Q: The target is the NIF system FeS cluster assembly NifU N-terminal domain-containing protein from Mesomycoplasma conjunctivae, possibly a single domain of it.

Target sequence: MQSANNLVNDETVCKTGQFYYNNYCDDAIALEIEIKNGKIVQVKTCAHGCTILKSAANLIANQILDKNLQDVKKLLSDYQKMLENQEINLDLQDLNALVNTKNHKNRLVCATLFSVAIREKIKEFEDG

Starting binder, 66 residues: MDDDDDDDDDEELILFLLIYFMRATFKFLEPYSEEAKKNGDIEEAKEAYQIIADIFFKILEIFDKS

Predicted starting complex, target first:
């Protein structure tokens, strides 16, 4: 059911990972992704902070597993639009649970921090 | 137990179960959303999804306030 097992922090990522932070609270997220043949084949995470951050990390990690990078970028773009517009997008399935985050100023930042980190990891891979 | 230190494992477990229920709930709705996209009944399906999202978001907020 959850093939990525991302509900529990990965000990190695927590000890050695590069953490991303936001300016509004003590949220911190680190992640490692493995890309093979243009697809994400593994996602490991370490999340500290609010339940919105932890939920976003789990839901996004589960949905991007086994997707090619172009589809991942589209998913992250659609997710950001859902959050900004506060409109359900049926293609986002369980990520729609987070549609209301903009109603609380610093919650939107919590909901987007993991997607920022994913985009940067993909850029590093593509630039390398 | 009155000490918050011992409750951290319970809070993680409860959050894990909540996320699991969120995923299961939206998975149960998946055939409905696929049919709505085919039939053009998107706005009705969005209303159902919004109700579910409202409920889960309120629950997540309660956990953050504790």
């Amino acid at each position: 059911m959850q093939s990525a097992n991302n509900l529990v922090n990965d000990e190695t990522v927590c000890k050695t990972g590069q953490f991303y932070y936001n300016n509004y609270c003590d949220d911190a997220i680190a992640l490692e992704i493995e890309i093979k043949n243009g697809k994400i084949v593994q996602v490991k995470t370490c999340a500290h902070g609010c339940t919105i951050l932890k939920s976003a990390a789990n839901l996004i990690a589960n949905q991007i597993l086994d997707k090619n990078l172009q589809d991942v970028k589209k998913l992250l773009s659609d997710y950001q639009k859902m959050l900004e517009n506060q409109e359900i997008n049926l293609d986002l399935q369980d990520l729609n649970a987070l549609v209301n985050t903009k109603n609380h100023k610093n919650r939107l930042v919590c909901a987007t921090l993991f997607s920022v980190a994913i985009r940067e990891k993909i850029k590093e891979f593509e630039d390398g | 137990m009155d000490d918050d230190d011992d409750d951290d494992d319970d809070e993680e477990l409860i959050l894990f179960l909540l996320i699991y229920f969120m995923r299961a709930t939206f998975k149960f709705l998946e055939p409905y959303s696929e049919e709505a996209k085919k039939n053009g009944d998107i706005e009705e399906a969005k209303e159902a999804y919004q109700i579910i999202a409202d409920i889960f978001f309120k629950i997540l907020e309660i956990f953050d306030k504790s």

Where do they meet?

A: Two binder helices lie across a largely helical site. The first covers target Leu7, Thr51 to Asn62, and Leu90 to Ala97. The second runs from target Ile88 and Leu90, past Asn100 and His104, to Thr51. The structures, and the verdict on whether each swap helps binding, are computed rather than measured. Swaps are always in the binder, and each design is compared with the reference, the best so far.

Q: What is the expected binding outcome of Lys37 to Phe?

A: Probably diminished binding. On the first helix, Lys37 rests against target Leu90 and forms a salt bridge with Asp91. Phenylalanine cannot pair with that charge and finds no lasting contact of its own.

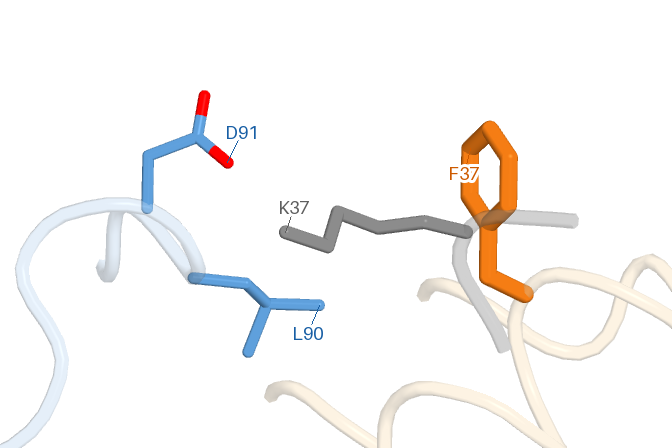
Lys37 to Phe near target Leu90 and Asp91, with the old side chain gray, the new one orange and target residues blue. Only one of the repeated predictions is pictured each time, with dashes for its possible hydrogen bonds; only those that persist from model to model count as bonds in the text.

Q: Is it correct to say that the Glu30 to Asn design outperforms the reference?

A: No, it is predicted to underperform. Both side chains reach target Gln93 from the first helix, so the contacts leave the drop unexplained. Asparagine is shorter and less favorable in helices, which may matter.

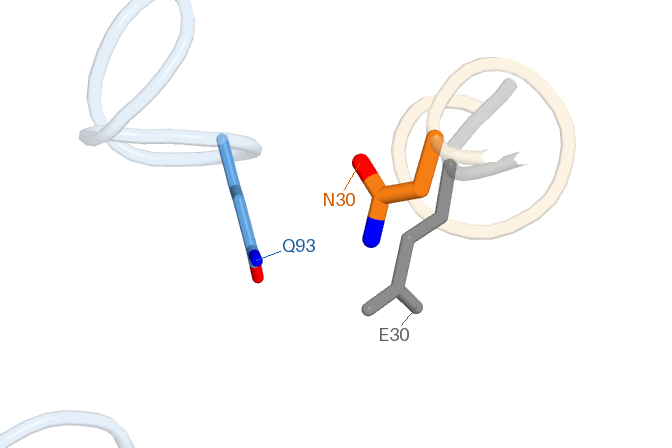
Glu30 to Asn beside target Gln93.

Q: Tell me plainly whether Ala53 to Met helps or harms binding.

A: It harms predicted binding greatly. Ala53, on the second helix, sits against target Ala97. With methionine, the complex cannot be modelled reliably, so the new contacts are uncertain. The likely trouble is too little room.

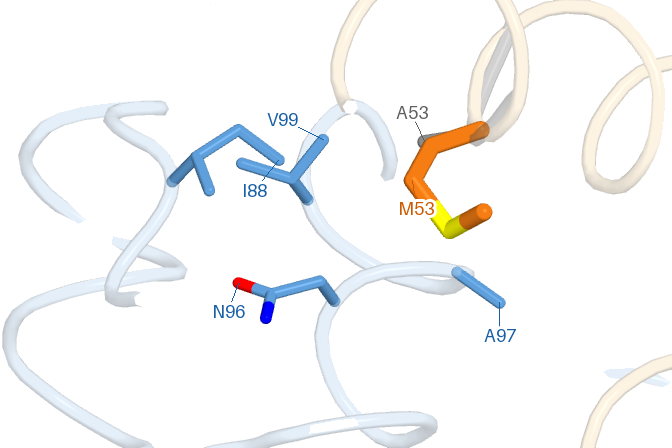
Ala53 to Met among target Ile88, Asn96, Ala97 and Val99.

Q: How would Glu30 to Gln change engagement with the target?

A: Predicted engagement is about unchanged, so the reference stays. Glutamine only grazes target Gln93, and binder Lys37 slips off target Leu90. Since glutamine keeps glutamate's length without its charge, the charge seems dispensable.

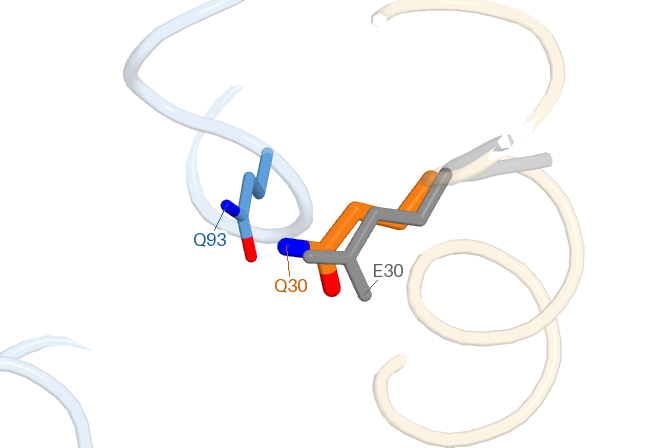
Glu30 to Gln beside target Gln93.

Q: Assess whether Gln50 to Ser with Ala53 to Arg damages binding.

A: It does; predicted binding suffers badly. On the second helix, Gln50 lies against target Ile88 and hydrogen-bonds to Asn100, whereas serine loses the bond and hardly reaches Ile88. Arg53 spreads beyond target Ala97 to Ile88, Asn96, Val99 and Asn100, but those extra contacts may reflect crowding. Either swap could be responsible.

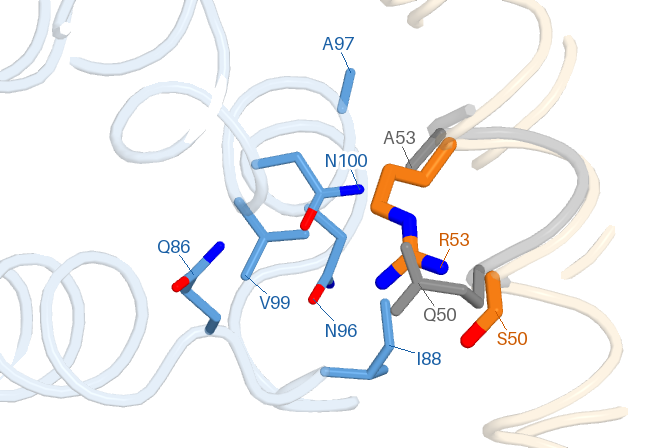
Gln50 to Ser and Ala53 to Arg near target Ile88, Ala97 and Asn100.

Q: What outcome is expected for Ala45 to Phe?

A: Probably weaker binding. Ala45, early in the second helix, nestles against target Leu90, and the ring apparently cannot take its place. Binder Ile42 picks up Leu90, but Lys46 lets go of it and Phe57 leaves target Asn100.

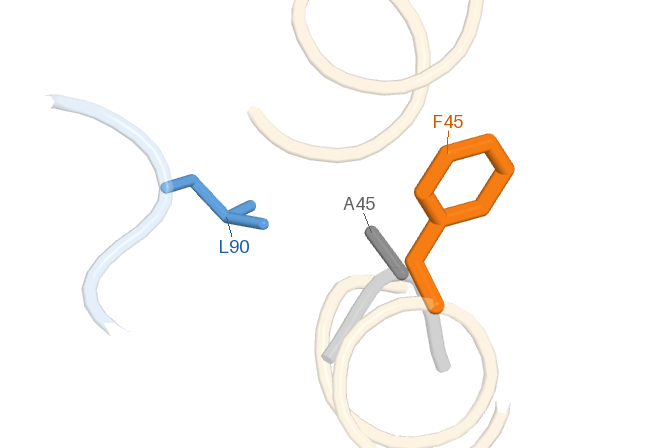
Ala45 to Phe near target Leu90.

Q: Does the design with Phe16 to Asn and Phe63 to Leu outperform the reference?

A: Yes, it is predicted to, and it becomes the new reference. Position 16, on the first helix, meets target Leu7 before and after. Position 63, late in the second, only brushes target Thr51 either way. The contacts do not explain the gain, and neither swap can be credited alone.

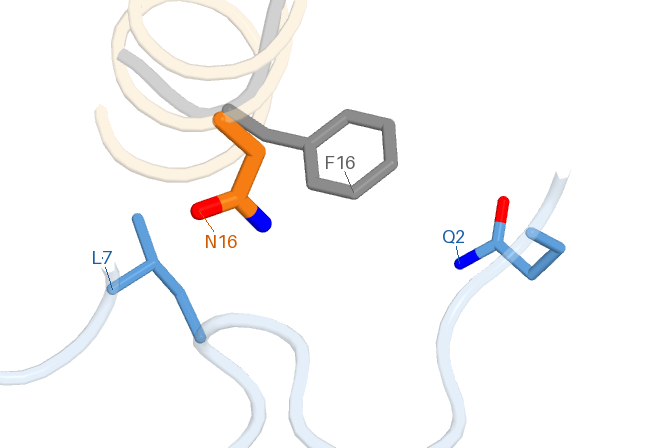
Phe16 to Asn near target Gln2 and Leu7.

Q: Plainly, do Ile42 to Ala and Ala45 to Asn together help or harm?

A: They do great harm to predicted binding. Position 42, on the second helix, skims target Leu90 with either side chain, while polar Asn45 gives up alanine's contact with that leucine. Binder Lys46 also loses a salt bridge with target Glu87, and Phe57 leaves target Asn100. The blame cannot be divided between the swaps.

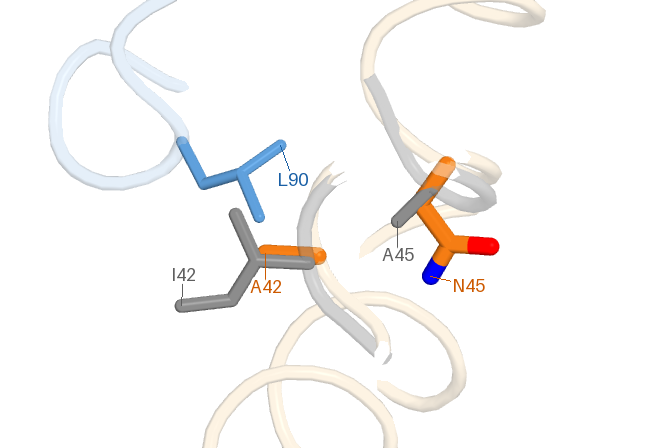
Ile42 to Ala and Ala45 to Asn near target Leu90.

Q: How would Leu15 to Tyr with Phe26 to Met change engagement?

A: The pair sharply weakens modelled engagement. Both sit on the first helix. Leu15 touches target Thr51 and Lys54; tyrosine trades Thr51 for Ser55 and hydrogen-bonds to the Lys54 backbone. Phe26 covers target Gln93, Asp94, Asn96 and Ala97, but methionine keeps only Asp94, and binder Gln50 loses its bond to target Asn100. Losing the broad ring may be costly, though the swaps are not separated.

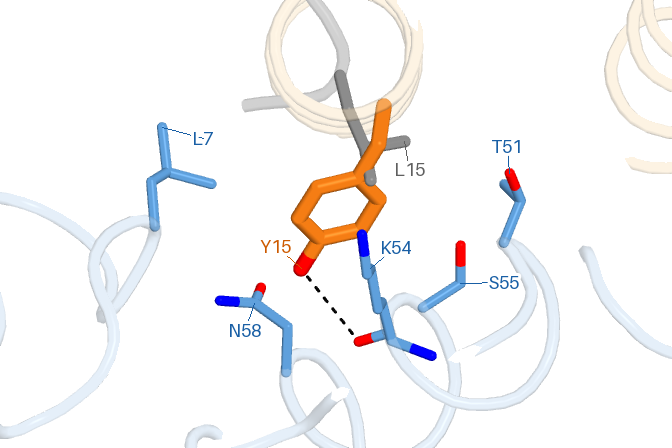
Leu15 to Tyr near target Thr51, Lys54 and Ser55.

Q: Assess whether Ile19 to Ala damages binding.

A: It does, severely, in the prediction. From the first helix, Ile19 fills the space between target Leu7, Ser55 and Asn58. Alanine scarcely reaches Leu7 and Asn58, probably leaving a gap. Binder Arg23 also comes away from target Leu59, and Leu60 loses its backbone hydrogen bond with target Thr51.

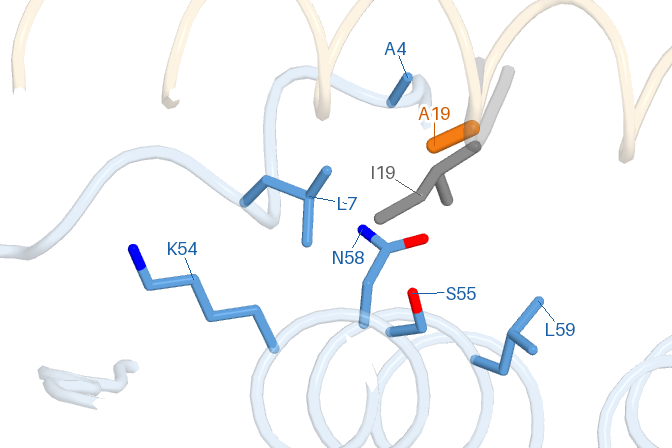
Ile19 to Ala among target Leu7, Ser55 and Asn58.

Q: What is the expected outcome of Tyr49 to Arg?

A: Probably reduced binding. Tyr49, on the second helix, spans target Ile88, Leu90 and Asn96. Arginine keeps both hydrophobic partners but loses Asn96. A flat ring presumably covers this patch better than a flexible, charged chain.

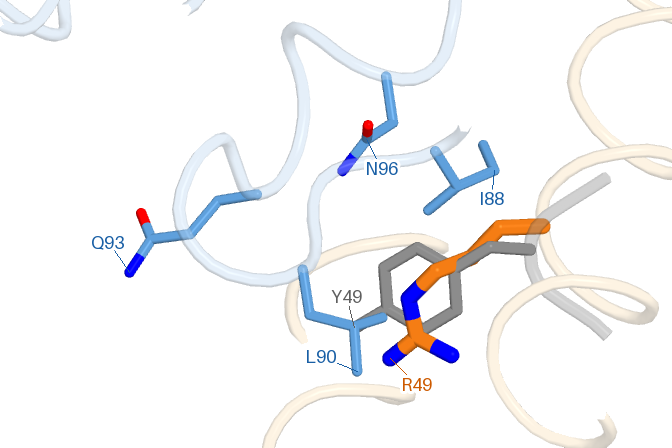
Tyr49 to Arg near target Ile88, Leu90 and Asn96.

Q: Is it correct that Leu63 to Lys outperforms the reference?

A: No, it is expected to fall short. Both residues make only glancing contact with target Thr51, so the effect looks indirect. Binder Leu60 and Asp64 each lose a backbone-mediated hydrogen bond with Thr51, and Asp64 leaves target Cys50, suggesting that lysine unsettles this end of the helix.

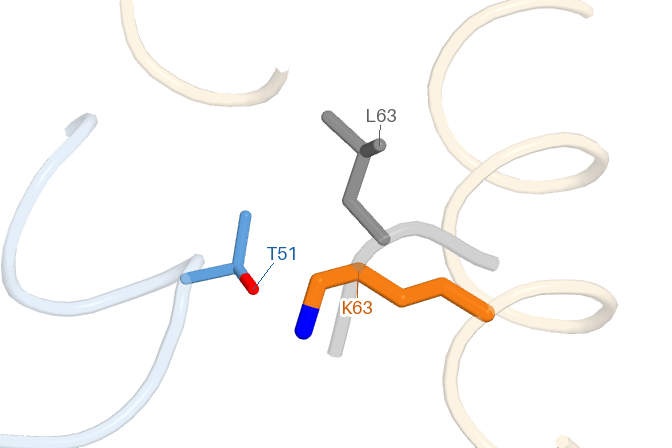
Leu63 to Lys near target Thr51.

Q: Tell me whether Glu30 to Lys with Tyr49 to Leu helps or harms.

A: It harms predicted binding. In this reference, Glu30 hydrogen-bonds to target Gln93, while lysine merely leans on it. Leu49 keeps target Ile88 but loses Leu90 and Asn96. That fits a preference for tyrosine's breadth, although either swap may contribute.

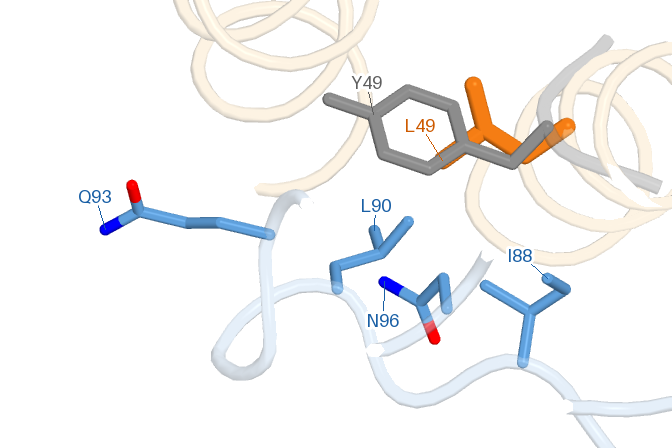
Tyr49 to Leu near target Ile88, Leu90 and Asn96.

Q: How would Phe57 to Leu affect engagement?

A: Modelled engagement stays much the same, as does the reference. Phe57, on the second helix, fits against target Ile52, Asn100, Thr101 and His104. Leucine retains them all and adds Leu98, so hydrophobic bulk seems sufficient without a ring.

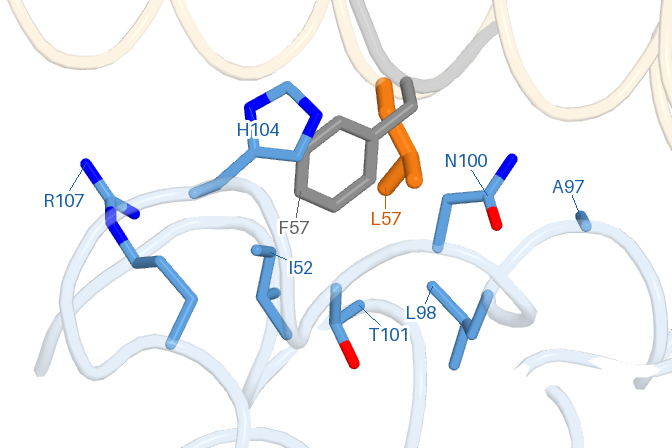
Phe57 to Leu among target Ile52, Leu98, Asn100, Thr101 and His104.

Q: Assess whether Tyr20 to Leu damages binding.

A: It doesn't; predicted binding improves, and this design becomes the reference. On the first helix, Tyr20 hardly meets target Met1, whereas leucine settles against target Leu7, a plausible hydrophobic gain. Binder Arg23 adds a hydrogen bond to target Asn58, and binder Met22 and Phe56 close on target Ala97.

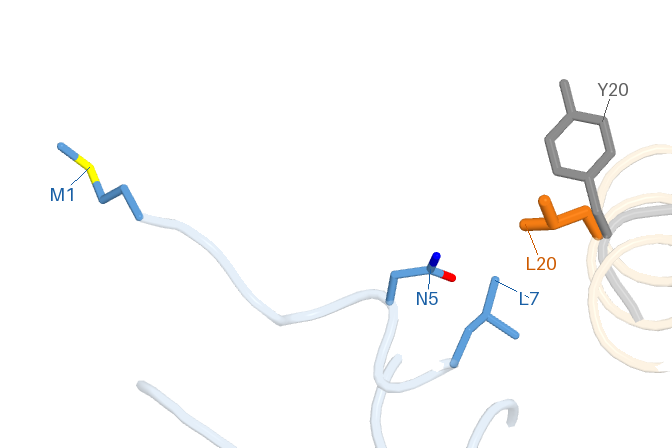
Tyr20 to Leu near target Met1, Asn5 and Leu7.

Q: What binding outcome is expected from Phe21 to Leu?

A: Probably unchanged binding, and the swap is not kept. Neither side chain at this first-helix position has a persistent contact with the target, which likely explains the indifference.

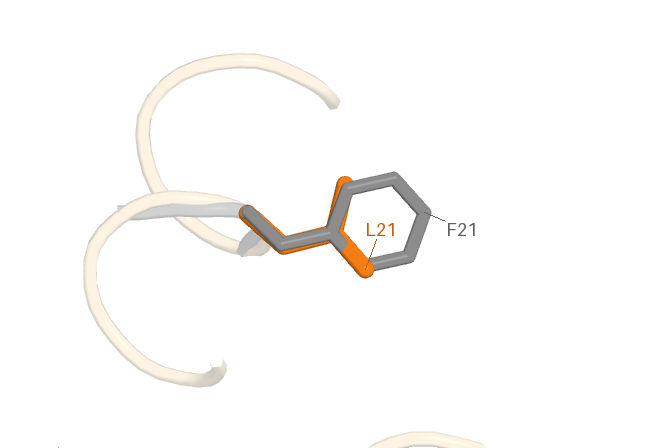
Phe21 to Leu, with no target residue close enough to be drawn.

Q: Does Glu30 to Gln, made in the current reference, outperform it?

A: No, predicted performance is on par, so glutamate stays. The hydrogen bond to target Gln93 fades to a light touch, and binder Met22 and Phe56 leave target Ala97. That bond appears not to be essential.

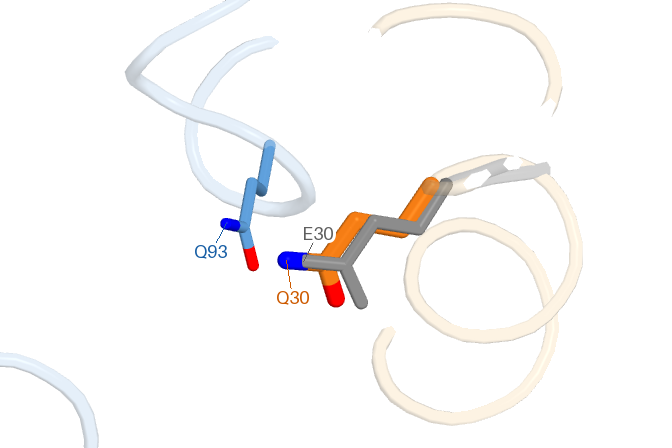
Glu30 to Gln next to target Gln93.

Q: Plainly, does Ala53 to Gly with Asp64 to Glu help or harm?

A: It harms binding, as modelled. Glycine nearly loses touch with target Ala97, binder Met22 and Phe26 leave it too, and glycine tends to loosen helices. At the second helix's end, Glu64 keeps aspartate's contact with target Cys50 and hydrogen bonds to Thr51, but loses the salt bridge with Arg107. Either loss could account for the decline.

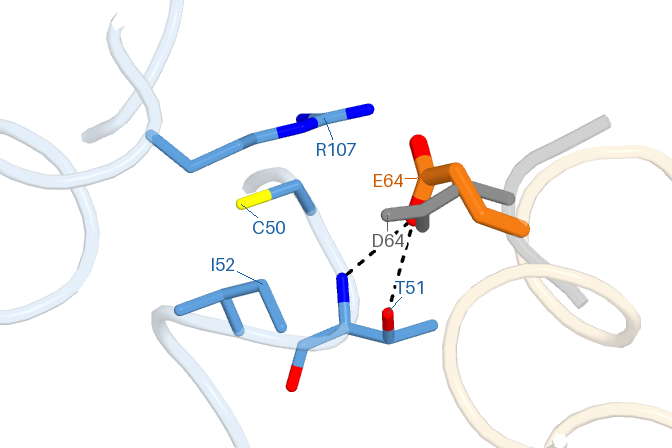
Asp64 to Glu near target Cys50, Thr51 and Arg107.

Q: How would Phe57 to Lys change engagement?

A: It weakens predicted engagement. Lysine stays on target Asn100 and hydrogen-bonds to its backbone, but abandons Ile52, Thr101 and His104. Since leucine is tolerated here, the likely cost is lost hydrophobic filling.

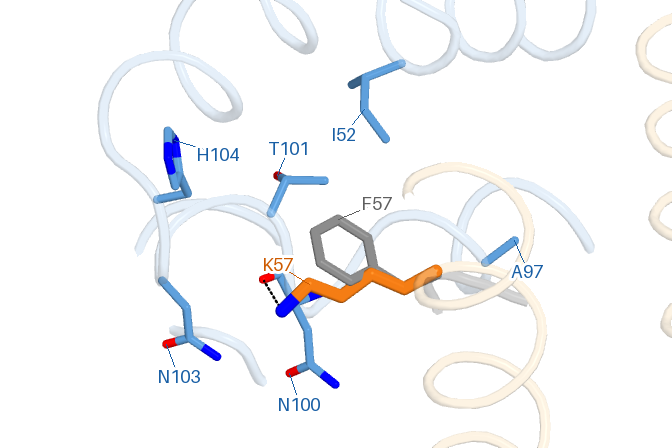
Phe57 to Lys near target Ile52, Asn100, Thr101 and His104.

Q: Which design comes out best?

A: The one carrying Phe16 to Asn, Tyr20 to Leu and Phe63 to Leu. It is predicted to bind better than the starting design, with a confidently modelled interface.

Its sequence: MDDDDDDDDDEELILNLLILFMRATFKFLEPYSEEAKKNGDIEEAKEAYQIIADIFFKILEILDKS

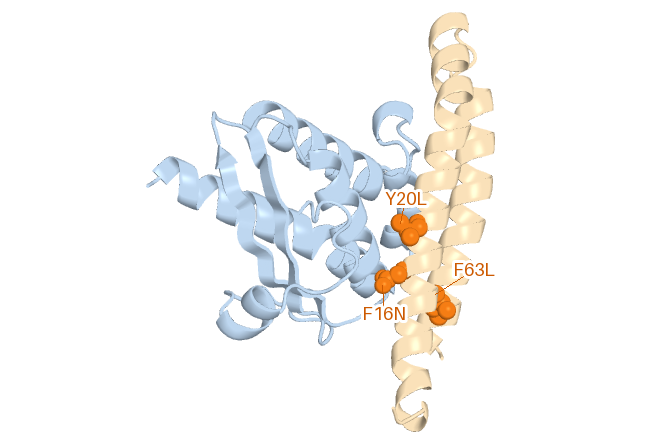
The whole final complex, with the target pale blue, the binder pale orange and side chains that differ from the start as orange spheres.

Q: What does this target want from a binder?

A: The predictions favor hydrophobic side chains sized to their spaces. Binder Ile19 and Leu20 meet target Leu7, Tyr49 covers target Ile88, Leu90 and Asn96, and phenylalanine or leucine at 57 fills the space by target Ile52 and His104. Alanine is favored at 45 and 53, facing target Leu90 and Ala97.

Among polar positions, they favor Lys37 opposite target Asp91, and glutamate or glutamine at 30. Binder Phe26, Gln50 and Asp64 also look worth keeping, though each changes only alongside another swap. The best model further has Arg23 hydrogen-bonded to target Asn58 and Asn62.

The predictions argue against bulk at 45 or 53, alanine at 19, asparagine at 30, phenylalanine at 37, and positive charge at 49, 57 or 63.